# Fitting a nanobody to an RHS repeat protein

A phenylalanine lies exposed on one of the target's β-strands, and the starting nanobody leans on it with both CDR1 and CDR2. The target is an RHS repeat domain-containing protein from Pectobacterium, possibly just one domain of it.

Target sequence: NRWQWWLDADGRVIRERDMAGTETHYGYDEDGHGITVRNGEGETRHFLYDGRGLLIKETAPDDTLHYRYDAAGRLTEV

Starting nanobody: DVQLQASGGGSVQAGGSLRLSCVASQNISRFSILGWYRQVPGSQRERVALILPRLKEYAGSVEGRFTISRDNAKNSIYLQMNNLKPEDSAVYYCRAMGREQYWGQGTQVTVSS

Here is the predicted structure of the unmutated complex.
Amino acid sequence: NRWQWWLDADGRVIRERDMAGTETHYGYDEDGHGITVRNGEGETRHFLYDGRGLLIKETAPDDTLHYRYDAAGRLTEV
Amino acid sequence: DVQLQASGGGSVQAGGSLRLSCVASQNISRFSILGWYRQVPGSQRERVALILPRLKEYAGSVEGRFTISRDNAKNSIYLQMNNLKPEDSAVYYCRAMGREQYWGQGTQVTVSS
């Protein structure tokens, strides 16, 4: 049984290790507005959410994308 | 509170295919990270696939055989599983991550030799 995961005090997954030993790490901002994901290649992506829970910004190793929405929550611009 | 309902499991012979579905009770565009996990009774739940806004990642044991996808119009996430093997037998769970995280209830996949 070599797949493993680790949880924070709130029960959220912070680390996963597969059968090959490759790990994925998840970070959660204290105010709940962002998630960081680091894959087994060391690539980090950060996702930022607005007060409605919609994704507004993705920061990747090579670029950053901004997402905009109308009042109904529909994506209008990337 | 968001509910995720996984379905599409079943029994199939090795080499066969199945397509799993996971329907969310709220608009899935809220979630930037969606995934499928699987669990054999008595073991930990392992990650099979993730889909992010601009990329997909797979466990090495399923790469080339499984495809994760999403359909925002149907509030659904899918896992197309081809060339199934007995070691793929498990309960499959969908997961949605945004500001909050949710798990589906799971659907059983059984692959016989």

Numbering is sequential along each chain, rather than by an antibody scheme. Every structure and effect here is computed, not measured, by comparing predicted interfaces. Each variant is judged against the reference, the best design so far.

## CDR3 and the CDR2 turn

Met97→Pro and Glu100→Arg, both in CDR3, have a positive predicted effect. Methionine lay against the target's Tyr26 and Tyr28, while proline keeps only Tyr28 and may stiffen the loop. Position 100, previously without a steady partner, now grazes the target's Asp10 and Arg12. Either swap could be responsible, and both enter the reference.

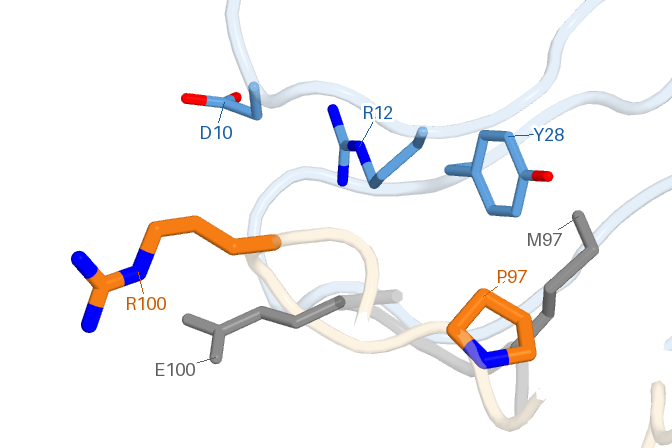
Met97→Pro and Glu100→Arg near target Asp10, Arg12 and Tyr28, with the old binder laid onto the new pose, old side chains gray, new ones orange and target residues blue. Dashes in these pictures mark polar contacts in a single prediction; some don't hold up in repeat predictions, and the text doesn't count them.

With Leu52→Phe and Pro53→Lys in CDR2, the nanobody is far less likely to bind, by the model. Leu52 rested on the target's Val37, and Pro53 on its Phe47 and Leu55. No reliable pose emerges, but a bulky ring and a long, charged chain could both fit this greasy patch poorly.

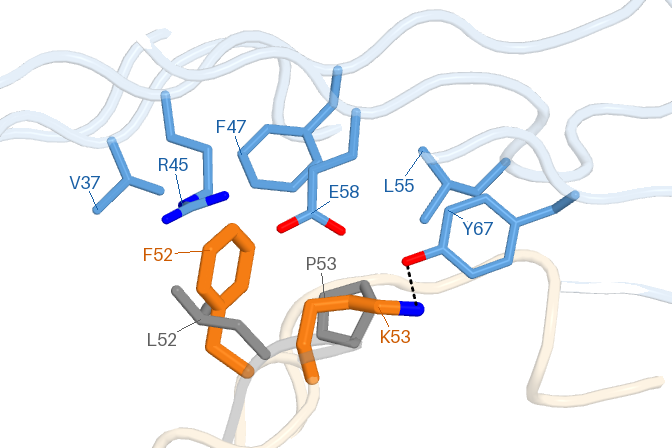
Leu52→Phe and Pro53→Lys with target Val37, Phe47 and Leu55.

Pro53→Val in CDR2 with Arg100→Asn in CDR3 scores far below the reference. The placement is uncertain. Valine is hydrophobic enough for the target's Phe47 and Leu55, but its branching may not suit the turn. Asparagine also removes the positive charge near the target's Asp10.

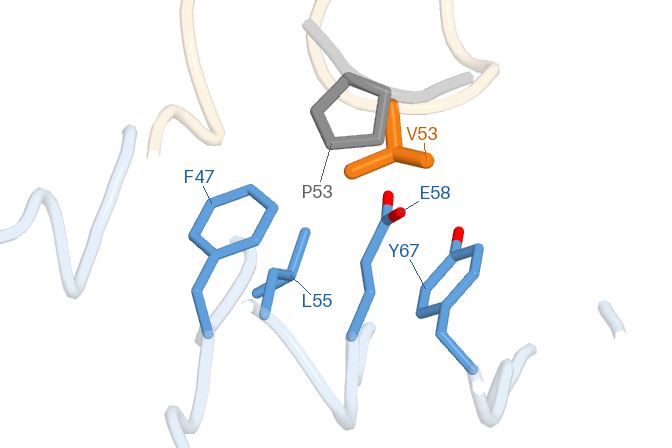
Pro53→Val with target Phe47, Leu55, Glu58 and Tyr67.

The predicted effect of Pro97→Tyr and Arg99→Gly, both in CDR3, is strongly negative. In the reference, Pro97 sits on the target's Tyr28 and Arg99 forms a salt bridge with its Asp31. Glycine cannot make that bridge, and both swaps could loosen the loop, though there is no dependable pose to check.

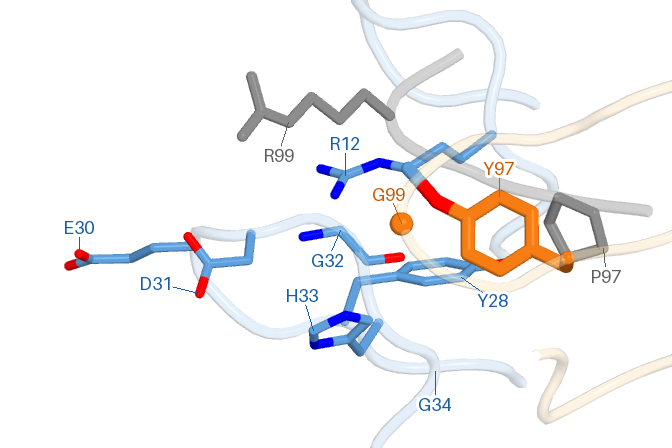
Pro97→Tyr and Arg99→Gly near target Tyr28 and Asp31.

Leu52→Ile in CDR2 and Arg100→Glu in CDR3 together score far below the reference. Isoleucine keeps the hydrophobic character that met the target's Val37, whereas glutamate restores a negative charge near its Asp10. The charge reversal is the likelier suspect, but the complex is too uncertain to confirm it.

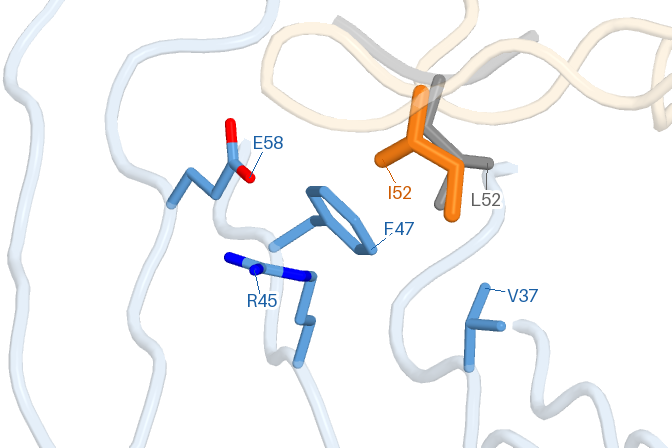
Leu52→Ile with target Val37 and Phe47.

## Around the target's Phe47 and Val37

Ser32→Asn in CDR1 with Arg99→Val in CDR3 is less likely to bind, by the model. Asparagine preserves serine's contact with the target's Phe47 and hydrogen bond to Tyr49, and adds a bond to the Gly34 backbone. Valine, however, gives up the bridge to the target's Asp31 and only skims Gly11 and Arg12. The binder's Tyr37 also loses its hold on the target's Glu16. These losses may outweigh the gains.

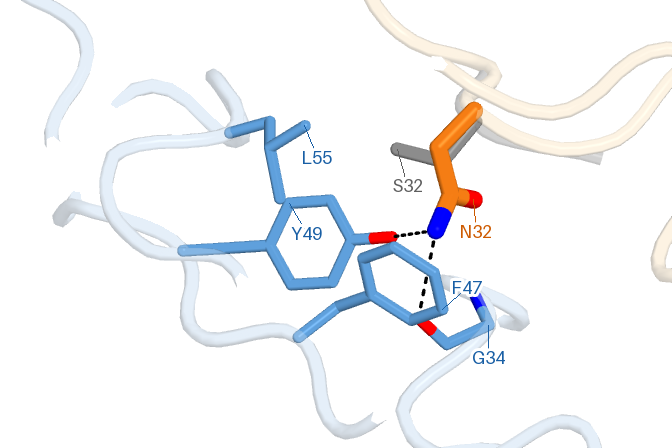
Ser32→Asn with target Gly34, Phe47 and Tyr49.

Combining Ser32→Gln in CDR1 with Arg99→Gly and Gln101→Glu in CDR3 has a strongly negative predicted effect. The model finds no convincing pose. Glutamine may be too long for serine's spot by the target's Phe47 and Tyr49, and glycine again forfeits the bridge to Asp31. Gln101 made a backbone bond with the target's Asp10, so glutamate could bring like charges together.

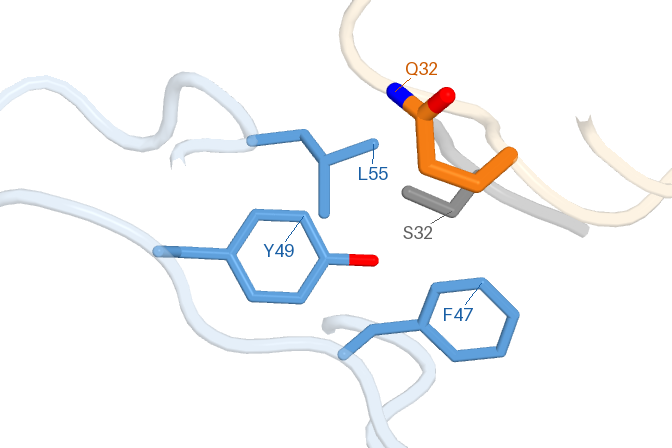
Ser32→Gln with target Phe47, Tyr49 and Leu55.

Arg30→Lys and Ile33→Val in CDR1, plus Leu52→Phe in CDR2, score far below the reference. Arg30 only brushed the target, but Ile33 nestled against its Tyr26, Gly34 and Val37, which Leu52 also touched. Shrinking one hydrophobic side chain while enlarging its neighbor may spoil the fit, although the variant's pose is unresolved.

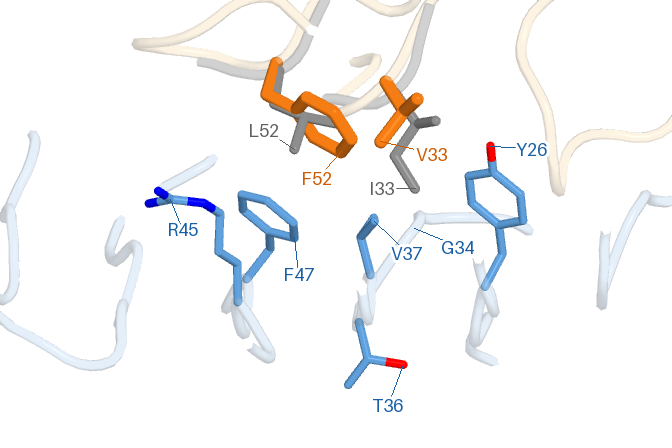
Leu52→Phe and Ile33→Val, laid onto the earlier design's pose, with target Tyr26, Val37 and Phe47.

The CDR2 pair Leu52→Phe and Arg54→Lys is far less likely to bind, by the model. Arg54 lay along the target's Glu58 and Leu65 and paired with Asp63. Lysine keeps the charge but lacks arginine's broad hydrogen-bonding tip. Once more phenylalanine at 52, where leucine met the target's Val37, accompanies an uncertain pose, though it is never tested alone.

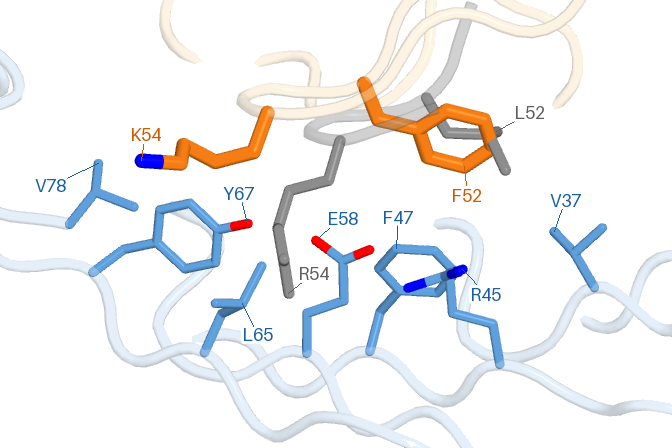
Arg54→Lys and Leu52→Phe with target Val37, Phe47, Glu58 and Leu65.

## The rims of the site

Ser29→Tyr in CDR1, with Leu52→Ile and Pro53→Gly in CDR2, scores above the reference. Serine had no steady contact, but tyrosine lies against the target's Tyr67, Tyr69 and Leu75 and bonds backbone to backbone with its Leu55. The binder's nearby Asn27 also gains contacts with the target's Leu54 and Gly73. Ile52 touches both Val37 and Phe47 on the target, perhaps using room left by Gly53, which makes only glancing contact.

The credit cannot be divided, and all three swaps carry forward. Ile52 is evidently tolerated here, so its earlier poor showing may reflect Glu100 or the neighboring proline.

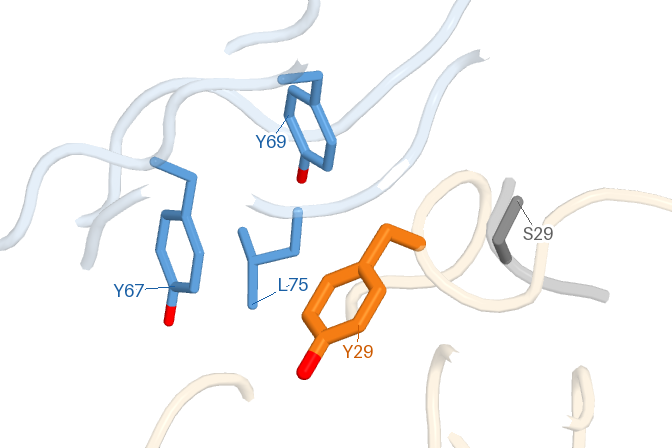
Ser29→Tyr with target Tyr67, Tyr69 and Leu75.

For Glu57→Leu in CDR2 with Gly98→Phe and Arg100→Tyr in CDR3, the predicted effect is strongly negative. Leucine cannot make glutamate's hydrogen bond to the target's Asn39. Gly98 and Arg100 only skirted the target, near Arg12 and Asp10 respectively, and aromatic rings there might distort the loop. Without a trustworthy pose, the cause stays open.

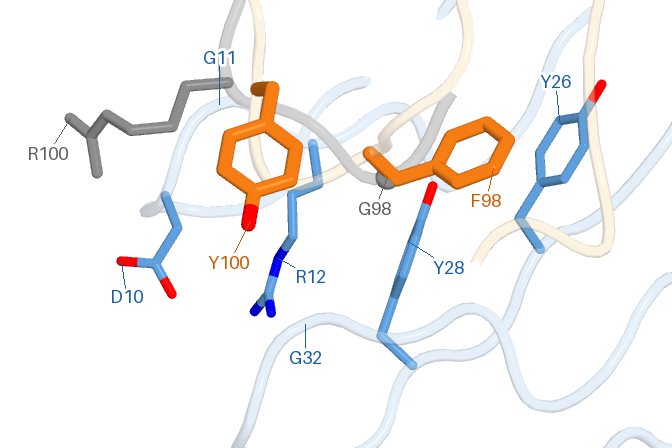
Gly98→Phe and Arg100→Tyr near target Asp10, Arg12 and Tyr28.

Arg54→Gln in CDR2 and Gly98→Arg in CDR3 score far below the reference. Glutamine keeps the backbone bond to the target's Glu58 and the contact with Leu65, and adds a hydrogen bond to Tyr67, but the salt bridge to Asp63 is gone. Arg98, like glycine, makes only light contact, and may be repelled by the target's Arg12. The binder's Tyr29 also slips off the target's Tyr67.

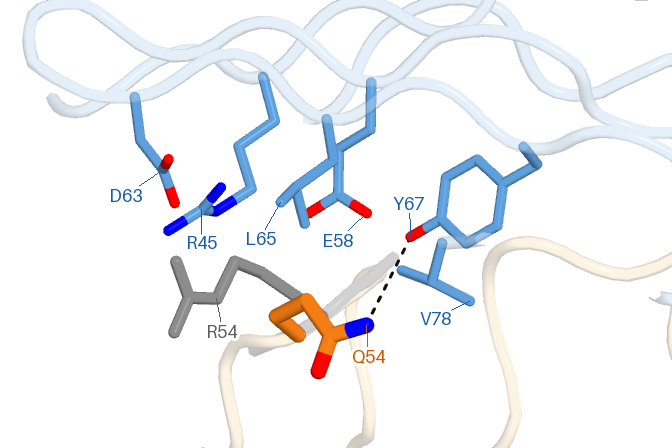
Arg54→Gln with target Glu58, Asp63, Leu65 and Tyr67.

Tyr29→Thr in CDR1, Arg54→Ser in CDR2 and Arg99→Leu in CDR3 make binding less likely, by the model. Threonine touches only the target's Leu54, abandoning tyrosine's contacts with Leu55, Tyr67, Tyr69 and Leu75. Serine hydrogen-bonds to the target's Glu58 but loses Asp63 and Leu65. In this reference Arg99 merely grazes the target's Gly11 and Arg12, as leucine does, so the other swaps look more responsible.

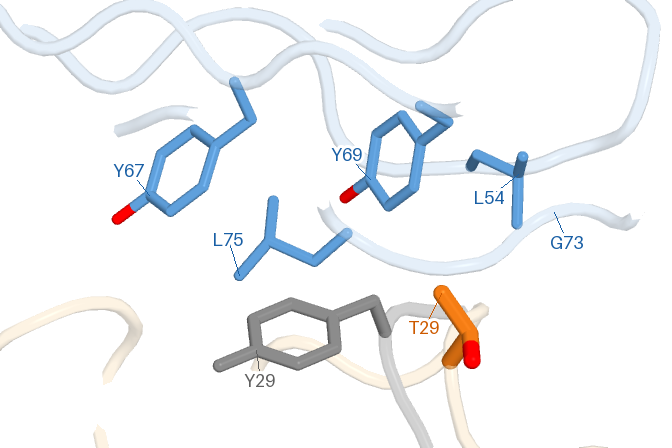
Tyr29→Thr with target Leu54, Tyr67, Tyr69 and Leu75.

## The CDR2 loop and the target's Tyr28

Gly53→Asn in CDR2 with Pro97→Gly in CDR3 has a strongly negative predicted effect. No clear pose forms. Asparagine adds polar bulk where glycine just cleared the target's Phe47, Glu58 and Tyr67. Pro97 made a backbone hydrogen bond to the target's Tyr28, and a flexible glycine may hold that position less well.

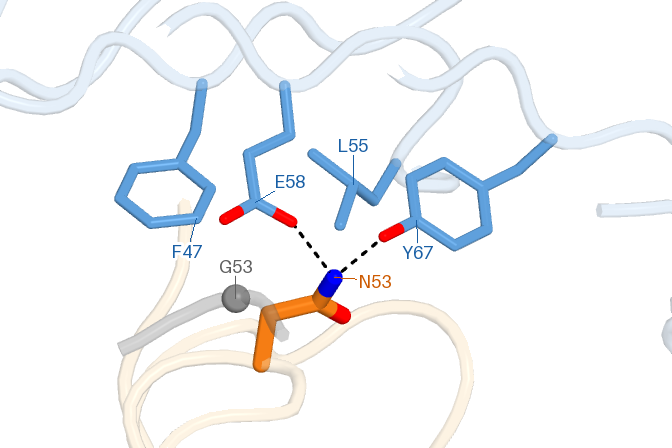
Gly53→Asn with target Phe47, Glu58 and Tyr67.

With Leu55→Thr and Lys56→Ile in CDR2, the nanobody is more likely to bind, by the model. Threonine rests on the target's Arg45 as leucine did, and neither residue at 56 has a steady partner, so the direct contacts do not explain the gain. The binder may settle differently: its Tyr37, Arg45 and Leu50 gain packing on the target's Glu16, Trp5 and Tyr26 respectively, while its Asn72 leaves the target's Leu75. Both swaps join the reference.

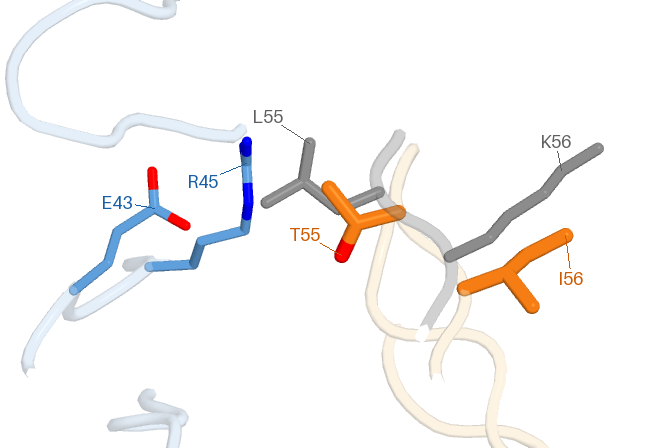
Leu55→Thr and Lys56→Ile near target Glu43 and Arg45.

Ser32→Ile in CDR1 and Pro97→Met in CDR3 score far below the reference. Isoleucine presses on the target's Ile35, Phe47 and Tyr49, but loses serine's hydrogen bonds to Gly34 and Tyr49. Methionine trades the target's Tyr28 for Val13 and Tyr26. The pose shifts, pulling the binder's Ile33 off the target's Val37 and its Tyr37 off Trp5. The new hydrophobic contacts apparently do not make up for this.

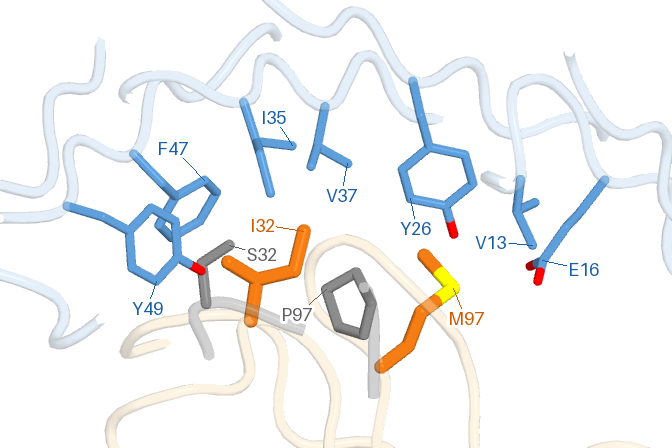
Ser32→Ile and Pro97→Met with target Val13, Tyr26, Phe47 and Tyr49.

## The whole interface

The best design carries Ser29→Tyr, Leu52→Ile, Pro53→Gly, Leu55→Thr, Lys56→Ile, Met97→Pro and Glu100→Arg. It scores far above the starting nanobody, and its interface is predicted with confidence.

Final nanobody: DVQLQASGGGSVQAGGSLRLSCVASQNIYRFSILGWYRQVPGSQRERVALIIGRTIEYAGSVEGRFTISRDNAKNSIYLQMNNLKPEDSAVYYCRAPGRRQYWGQGTQVTVSS

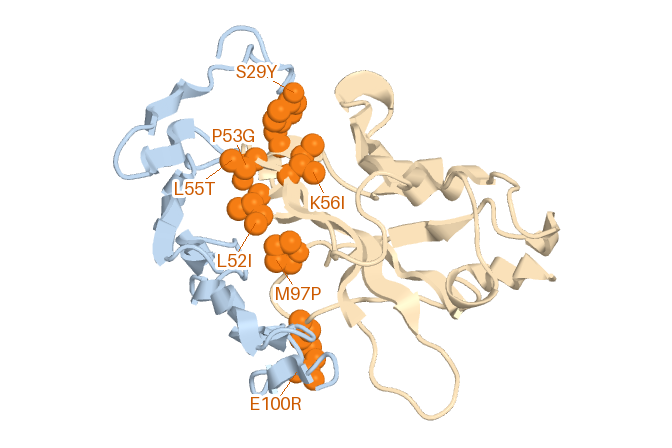
The final complex, with the target pale blue, the binder pale orange and side chains that differ from the start as orange spheres.

Because swaps always came in groups, preferences at single positions remain inferences. At the center, the predictions favor branched hydrophobic side chains at binder positions 33 and 52, covering the target's Tyr26, Val37 and Phe47. Beside them belong a small hydrogen-bonding serine at 32 and a compact residue at 53. An aromatic at 29 extends the interface onto the target's Tyr69 and Leu75, while proline at 97 meets its Tyr28.

The predictions also favor arginines facing the target's acidic residues: binder Arg54 at Asp63, Arg99 at Asp31 and, more tentatively, Arg100 near Asp10. The binder's Tyr37, Arg47 and Arg95 surround the target's Glu16, and its framework, including Trp103, covers the target's Trp3 and Trp5. These binder positions were never varied.

The predictions argue against phenylalanine at 52, larger side chains at 32, 53 or 98, acidic residues at 100 or 101, and giving up Pro97 or the arginines that form salt bridges.